The target is the 8-oxo-dGTP diphosphatase MutT from the Patescibacteria group: MFSMKRVAVAVIQHPENGRFLLVSSTSAYGEFTGFLYPPGGEIEEGETKQDALRRELREELDLEIEPIREIAETPGDVEGQITYWWECRVISGELKKSEELDNAGWFLREEMRELNIWPATEAFFREYIDVPRVVKEKEKV

The starting design is a 93-residue minibinder: GRAGAGEFWASLSPEERRERYDVLFDFFAAFSAENAELLENIPELKELLFEYRRKANKLFGGREGLTLAELVERRDALYRELKAEAAEIVARQ

Predicted starting complex, target first:
Amino acid sequence: MFSMKRVAVAVIQHPENGRFLLVSSTSAYGEFTGFLYPPGGEIEEGETKQDALRRELREELDLEIEPIREIAETPGDVEGQITYWWECRVISGELKKSEELDNAGWFLREEMRELNIWPATEAFFREYIDVPRVVKEKEKV
Amino acid sequence: GRAGAGEFWASLSPEERRERYDVLFDFFAAFSAENAELLENIPELKELLFEYRRKANKLFGGREGLTLAELVERRDALYRELKAEAAEIVARQ
């Protein structure tokens, strides 16, 4: 593989009601159109993860955020792809989605059960957010 | 996730997606919880789990459109491989 794709995403839980900030975009290429995930994007050359997160949240959602800590690193679909999941909080701004997003909002973890969630996002939540409270029933073979 | 994966997933109901996700991912979460101390202390085991999560992601996002039964079979094979390799790594400590 000729280059590594590095993506950072902001895991933001609303301090008053516990909802998570999720977005979806219209994909010009039709992969998981309409599926929800935490906002973020590719880390540009010379950019820190924190700076990428601030830039993406400002551009996509008109929010100023504080990146707090890295929660996890997970693989992408191909060798060399990696997603950095960062705990963040909103410092200021009112949520205003950009034209490249078709949805943006605050969702309870329970509500996510009935929504179209990117597979990698659901995996992240199950492993890093739900783990002390939830190991879902296992399918019997 | 490749060309066609989104179309397959869009054809499934939310319940069908949840079933497939449950088959594939709850399993790895349980493995992580059961082996938390070992994963904390053995870098090779962390790397192994990372690799197997990538393999699972490919099954989940695959273009093949597997039936639920086929997905279960593939999941069970991955689990057996993961457990065998994990045991070898632990034995070398």
């Amino acid at each position: 593989m000729f280059s590594m794709k590095r993506v950072a995403v902001a895991v933001i839980q609303h301090p008053e009601n516990g909802r998570f900030l999720l977005v979806s975009s219209t994909s010009a290429y039709g992969e998981f159109t309409g599926f929800l995930y935490p906002p973020g994007g590719e880390i540009e050359e010379g950019e820190t993860k924190q700076d990428a997160l601030r830039r993406e949240l400002r551009e996509e959602l008109d929010l100023e955020i504080e990146p707090i800590r890295e929660i996890a690193e997970t693989p992408g679909d191909v060798e060399g792809q990696i997603t950095y999941w960062w705990e963040c909080r909103v410092i200021s701004g009112e949520l205003k989605k950009s034209e490249e997003l078709d949805n943006a909002g605050w969702f309870l973890r329970e509500e996510m059960r009935e929504l179209n969630i990117w597979p990698a996002t659901e995996a992240f939540f199950r492993e890093y957010i739900d783990v002390p409270r939830v190991v879902k029933e296992k399918e019997k073979v | 996730g490749r060309a066609g994966a989104g179309e397959f997933w869009a054809s499934l109901s939310p319940e069908e997606r949840r079933e497939r996700y449950d088959v594939l991912f709850d399993f790895f979460a349980a493995f992580s919880a059961e082996n938390a101390e070992l994963l904390e202390n053995i870098p090779e085991l962390k790397e192994l789990l990372f690799e197997y999560r990538r393999k699972a992601n490919k099954l989940f996002g695959g273009r093949e459109g597997l039936t639920l039964a086929e997905l279960v079979e593939r999941r069970d094979a991955l689990y057996r491989e993961l457990k065998a390799e994990a045991a070898e790594i632990v034995a070398r400590q």

The site on the target spans a helical region that includes Pro119, Glu122, Ala123, Arg126 and Glu127, strand residues such as Thr74 and Pro75, and loops carrying Glu31, Phe32, Asp77 and Asn116. The binder meets it mainly with helices 1, 2 and 3.

Every structure and every effect on binding described here comes from computation, not experiment. Each mutant is compared with the parent sequence, meaning the best design so far.

## Mutant 1: R53T

Arg53, in binder helix 3, lies against target Pro75 and forms a salt bridge with Glu127. What happens with a short, neutral threonine here?

Prediction: Affinity decreases sharply in the calculation, which finds no reliable pose. Threonine probably lacks both the reach to cover Pro75 and the charge to pair with Glu127.

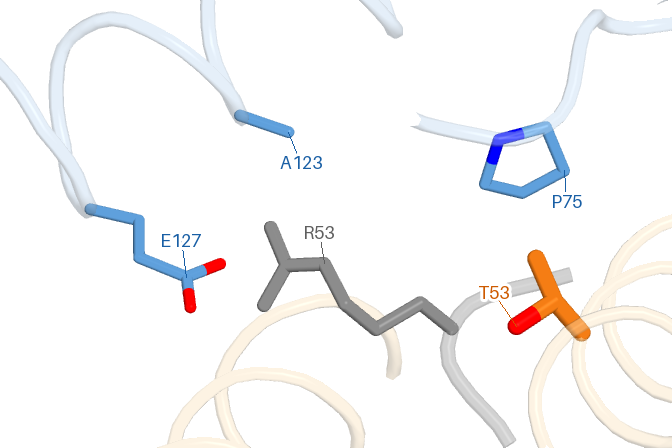
R53T beside target Pro75, Ala123 and Glu127, with the old side chain gray, the new one orange and target residues blue. In every panel, a dashed line is a polar contact in that particular model; the text follows the consensus of the predictions, so the two can differ.

## Mutant 2: D22R

Asp22, in binder helix 2, pairs with target Arg126. How does reversing its charge affect the design?

Prediction: The mutant ranks far lower and has no convincing placement on the target. A likely cause is repulsion between the new arginine and Arg126.

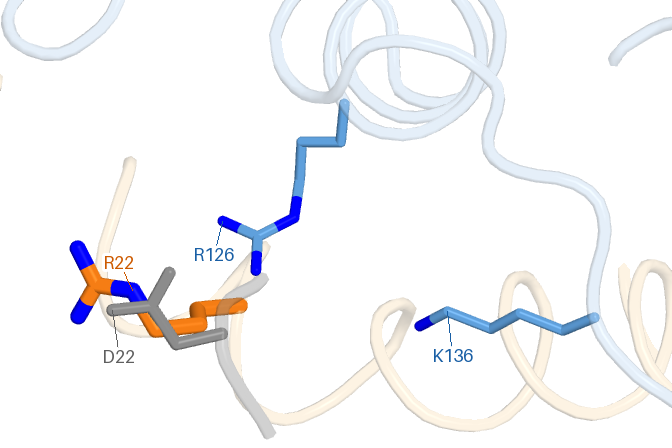
D22R with target Arg126 and Lys136.

## Mutant 3: R75Q/K83R

Arg75 and Lys83 sit in binder helix 4, and neither makes lasting contact with the target. What follows when the first loses its charge and the second becomes arginine?

Prediction: The pair is disfavored by the calculation, and the pose becomes uncertain. The contacts offer no explanation, and neither substitution can be singled out.

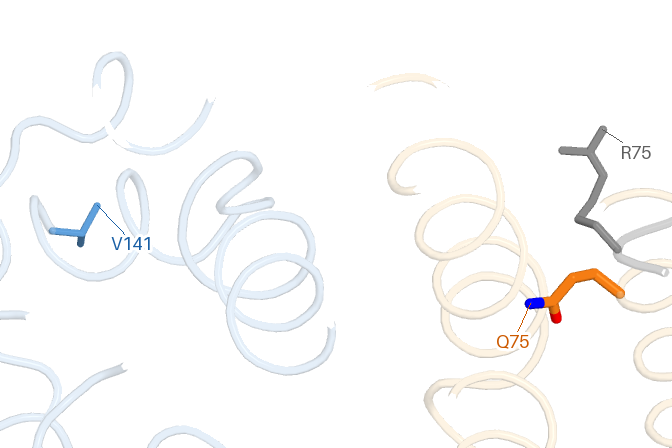
R75Q with target Val141.

## Mutant 4: R17K/Y21W

In binder helix 2, Arg17 hydrogen-bonds to target Asn116, while Tyr21 rests on Pro119, Glu122 and Arg126. How do a shorter basic residue and a larger aromatic ring fare together?

Prediction: This mutant ranks worse, with no dependable pose. Lysine may lose the hydrogen bond, or tryptophan may fit poorly against the target helix; this pair alone cannot distinguish the two.

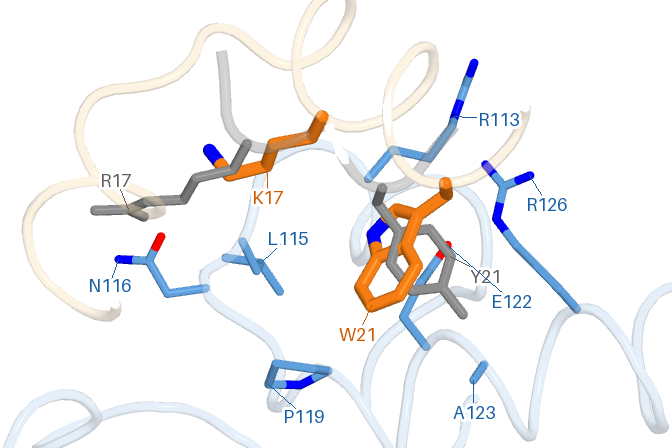
R17K/Y21W among target residues including Asn116, Pro119, Glu122 and Arg126.

## Mutant 5: A3E/D26T

Ala3, in the binder's N-terminal loop, grazes target Glu31, and Asp26 in helix 2 forms a salt bridge with Arg126. What comes of adding an acid at the first position and removing one at the second?

Prediction: Computed affinity increases greatly, and this mutant becomes the parent sequence. Neither new residue holds a steady contact, but the binder shifts. Its Trp9 gains a hydrogen bond to the backbone of target Ile117 and packs against Glu122, while its Arg18 settles against Arg126. Binder Tyr21 leaves Glu122, and Asp22 also loses its salt bridge to Arg126. The benefit seems to come from the new pose, although either substitution could be responsible.

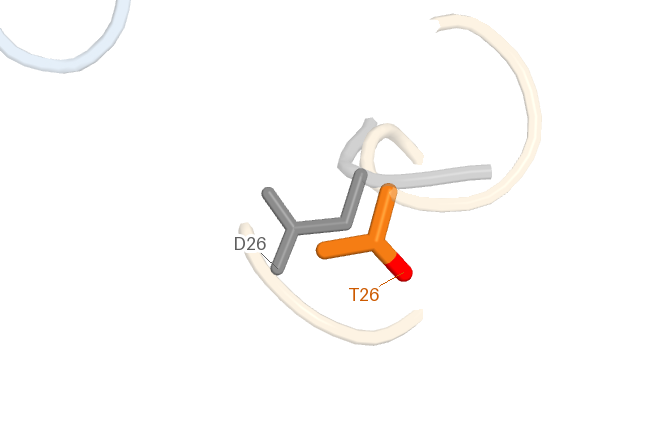
D26T, with the old binder laid onto the new pose and no target residue near enough to draw.

## Mutant 6: R2K/F60M

Binder Arg2, in the N-terminal loop, now only brushes target Glu31, whereas Phe60 in helix 3 covers Pro119, Glu122 and Ala123. What is the effect of lysine and methionine at these positions?

Prediction: The combination is predicted to be very damaging, and no clear pose emerges. Trading a rigid, well-packed ring for a flexible chain is the more plausible cause, though R2K may contribute.

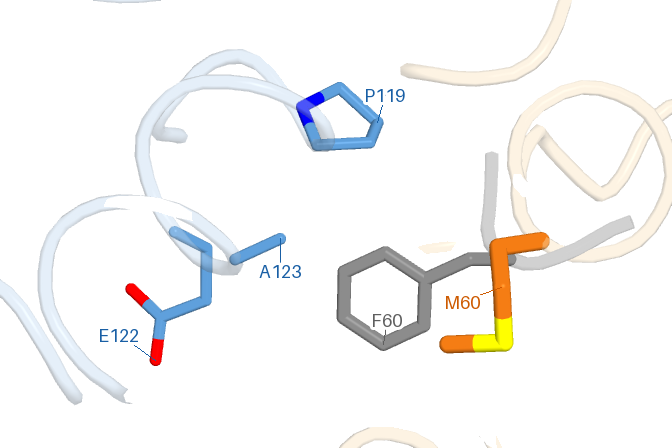
F60M with target Pro119, Glu122 and Ala123, the mutant laid onto the earlier design's pose.

## Mutant 7: N57F

Asn57, in binder helix 3, hydrogen-bonds to the backbone of target Pro75. How does a hydrophobic ring do in its place?

Prediction: It ranks much worse, and the binder cannot be placed with confidence. Phenylalanine has no side-chain hydrogen-bond donor, and its bulk may also crowd the target backbone.

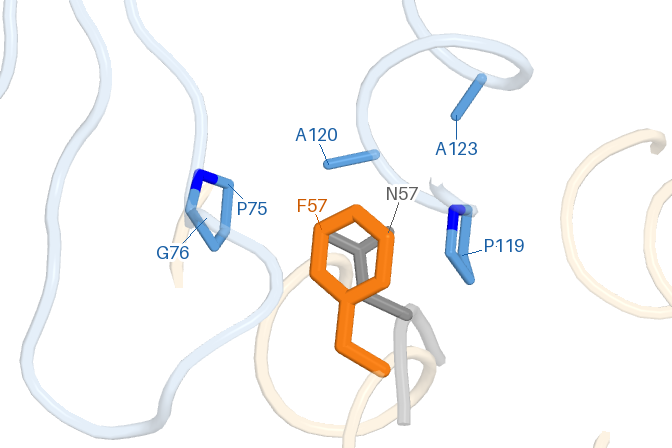
N57F near target Pro75, Gly76, Pro119, Ala120 and Ala123.

## Mutant 8: Y21K

In the current pose, binder Tyr21 packs against target Ala123 and Arg126, with acidic residues nearby on the same target helix. What does a lysine do here?

Prediction: Modelled affinity decreases steeply, leaving no reliable pose. Tyrosine's flat ring probably supplies a packing surface that lysine cannot match, and the added positive charge would lie close to Arg126.

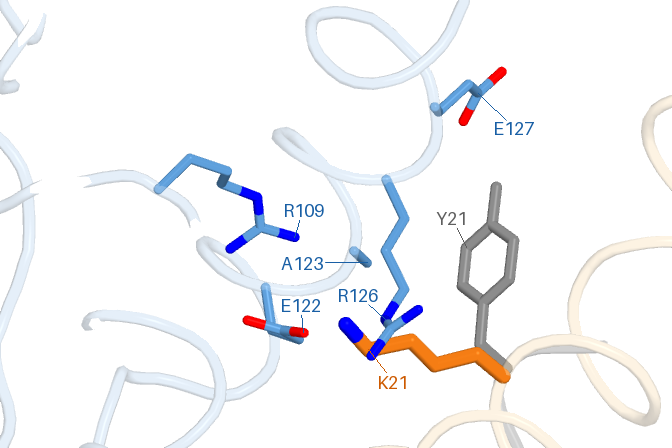
Y21K with target Glu122, Ala123, Arg126 and Glu127, the mutant laid onto the earlier design's pose.

## Mutant 9: P14I

Pro14, in binder helix 2, makes only glancing contact with target Arg113, Glu114 and Arg126. What changes with the larger isoleucine?

Prediction: The calculation strongly disfavors it and gives no settled pose. Such light contacts hardly explain the result. Proline often stabilizes the first turn of a helix, so its role may be to shape the binder.

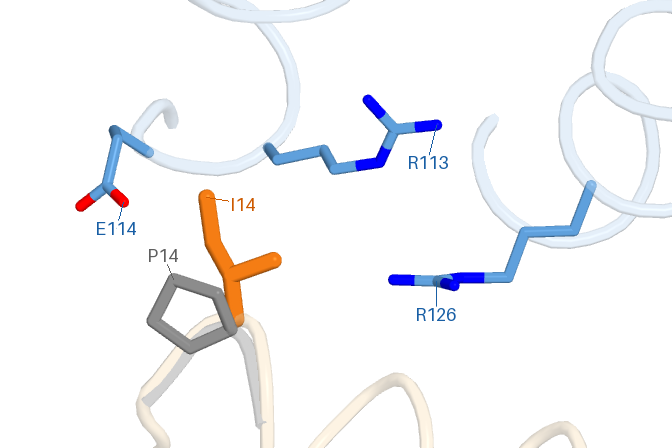
P14I with target Arg113, Glu114 and Arg126, the mutant laid onto the earlier design's pose.

## Mutant 10: A5K

Ala5, in binder helix 1, sits against target Glu31. How does a lysine fare next to this acid?

Prediction: The mutant ranks far lower, and its placement is uncertain. Although the charges are complementary, the close approach to the target loop may leave too little room for a long side chain.

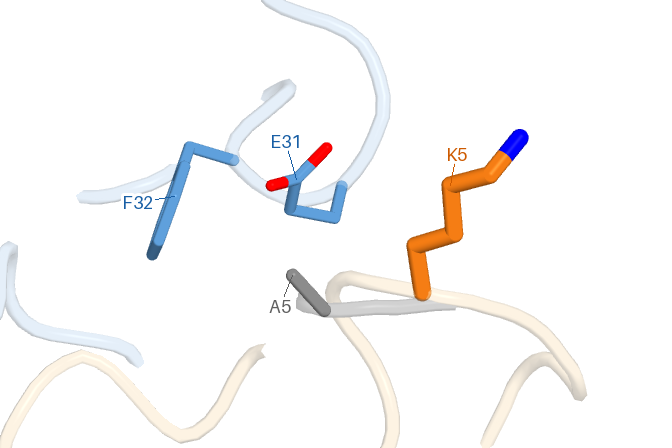
A5K beside target Glu31 and Phe32.

## Mutant 11: A5R

Binder Ala5 again starts out against target Glu31. What about arginine, whose guanidinium group can form two hydrogen bonds with a carboxylate?

Prediction: Arginine is also expected to be highly damaging, with no trustworthy pose. The two results suggest that small size matters more here than charge pairing, though only basic replacements have been tried.

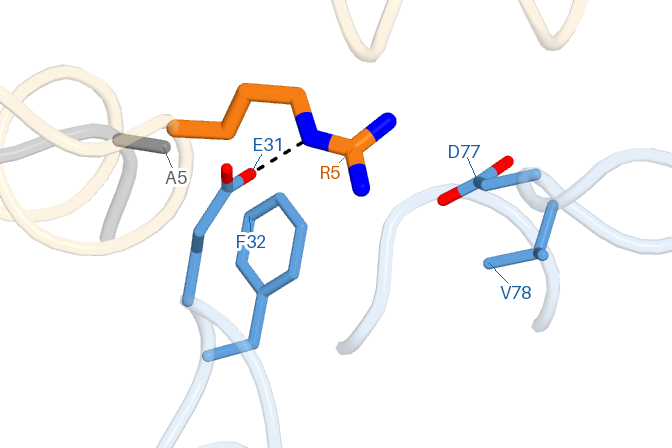
A5R with target Glu31, Phe32, Asp77 and Val78.

## Mutant 12: R17K

Binder Arg17 now hydrogen-bonds to target Asn116 and to the backbone of Leu115. What does lysine do here as a single substitution?

Prediction: Calculated affinity increases, and R17K joins the parent sequence. Lys17 gives up those hydrogen bonds and only skims target Arg113, Leu115 and Arg126. Elsewhere, binder Arg54 gains packing on Glu79, and Arg63 meets Glu31 and forms a salt bridge with Asp77, while Lys58 loses its bridge to Glu79.

Releasing position 17 may let the binder settle better against the acidic loops. The result also casts suspicion on Y21W in mutant 4, although that mutant had a different parent.

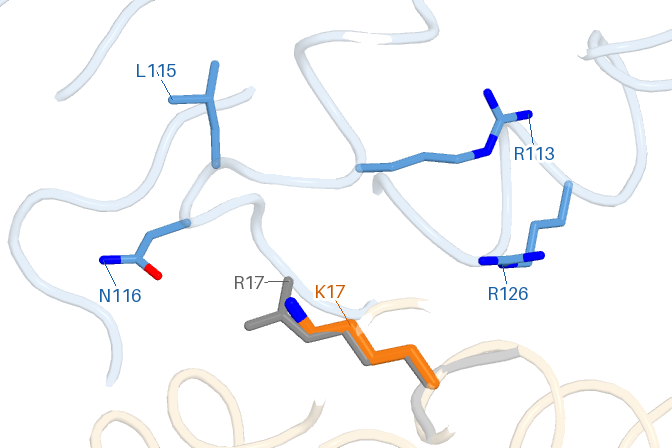
R17K with target Arg113, Leu115, Asn116 and Arg126.

## Mutant 13: G61A

Gly61, in binder helix 3, is just within reach of target Phe32 and Pro119. What does an added methyl group do?

Prediction: The substitution is favored by the calculation and is carried into the parent sequence. Ala61 packs against Pro119. The methyl probably fills a small gap beside the proline ring, and alanine's greater helix propensity may help too.

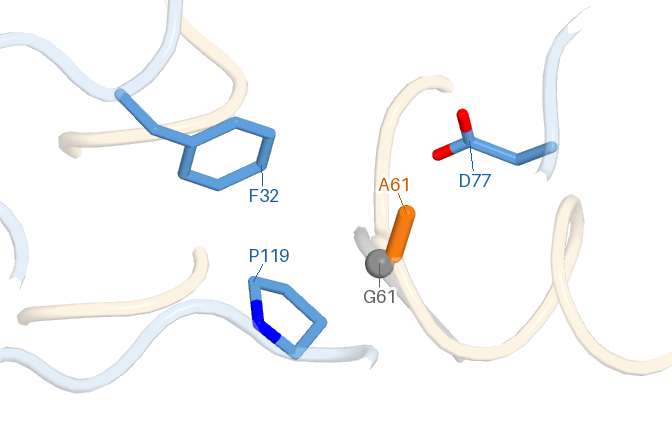
G61A with target Phe32, Asp77 and Pro119.

## Mutant 14: Y21D/F60N

Binder Tyr21 lies on target Ala123, Arg126 and Glu127, and Phe60 lies on Pro119, Glu122 and Ala123. What happens when both rings become small polar groups?

Prediction: This mutant ranks far worse and lacks a credible pose. Aspartate could in principle pair with Arg126, but the two substitutions remove much of the surface covering the target helix. Their effects cannot be separated, though the result agrees with earlier losses at both positions.

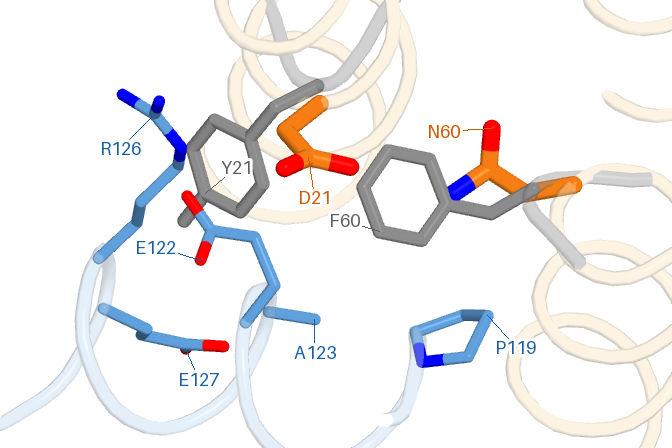
Y21D/F60N with target Pro119, Glu122, Ala123, Arg126 and Glu127, the mutant laid onto the earlier design's pose.

## Mutant 15: T26D

Binder Thr26 has no persistent contact with the target. What follows from restoring the original aspartate?

Prediction: Expected affinity decreases greatly. The pose shifts, and binder Asp26 and Asp22 both regain salt bridges to target Arg126, while Tyr21 packs on Glu122 and hydrogen-bonds to the Ile117 backbone. Binder helix 1 pays for this: Trp9 loses its own bond to Ile117, Gly6 loses a backbone hydrogen bond with Glu31, and Ala5 leaves Phe32.

The salt bridges appear to draw the binder into a poorer overall arrangement. Because Glu3 is still present, this reversal points to D26T as a major contributor in mutant 5.

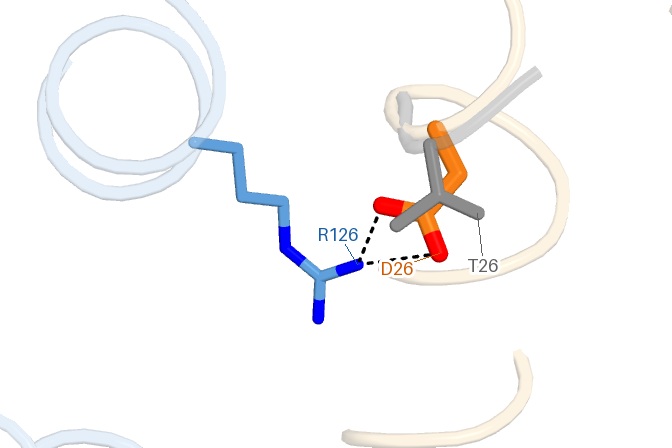
T26D with target Arg126, the old binder laid onto the new pose.

## Mutant 16: N57F

Binder Asn57 still hydrogen-bonds to the backbone of target Pro75. How does phenylalanine fare now that the parent sequence includes Lys17 and Ala61?

Prediction: It is again strongly disfavored by the calculation, with no well-defined pose. The same result in two backgrounds suggests that this spot suits a compact hydrogen-bond donor.

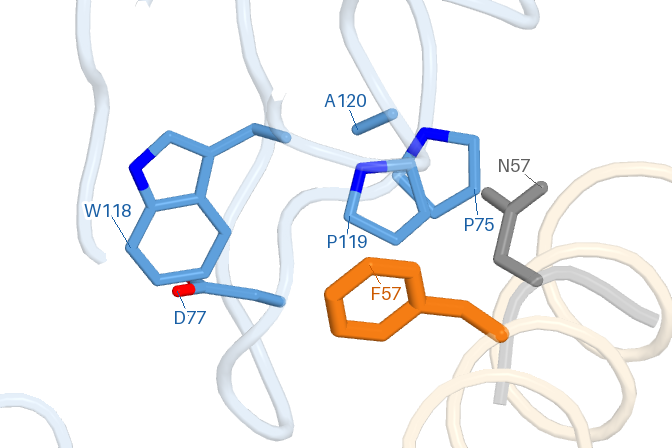
N57F near target Pro75, Asp77, Trp118, Pro119 and Ala120.

## The resulting design

The best design overall is mutant 13, which carries A3E/R17K/D26T/G61A. It ranks far higher than the starting design, and its interface is predicted with confidence.

Its sequence is: GREGAGEFWASLSPEEKRERYDVLFTFFAAFSAENAELLENIPELKELLFEYRRKANKLFAGREGLTLAELVERRDALYRELKAEAAEIVARQ

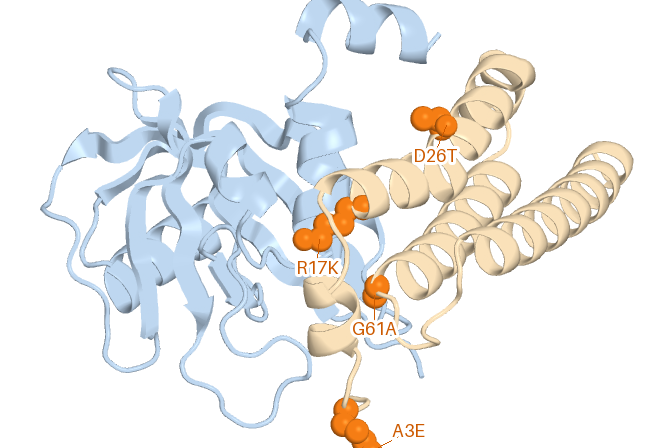
The whole final complex, with the target pale blue, the binder pale orange and side chains that differ from the start as orange spheres.

## What this target wants from a binder

The predictions favor aromatic cover over the target surface from Pro119 to Glu127, supplied by binder Tyr21 and Phe60, with Ala61 adding a methyl against Pro119. Binder Trp9 spans target Phe32, Phe35, Pro119 and Glu122 and hydrogen-bonds to the Ile117 backbone, while Phe50 covers Glu73, Thr74, Pro75 and Ile82. Neither of these two rings is varied here, so their importance is inferred from contacts alone.

Among polar groups, the calculations favor a long basic residue at binder position 53 to reach target Glu127, and asparagine at 57 for the Pro75 backbone. Binder Arg54, Lys58 and Arg63 meet the acidic target loops. Small Ala5 and Gly6 lie close to target Glu31, and along binder helix 2 the preferred residues are proline at 14, lysine at 17 and threonine at 26.

The predictions argue against long basic side chains at binder position 5, arginine at 22, a bulky ring at 57, and replacing the rings at 21 and 60. They also disfavor aspartate at 26, whose salt bridge to target Arg126 comes at the expense of contacts made by binder helix 1.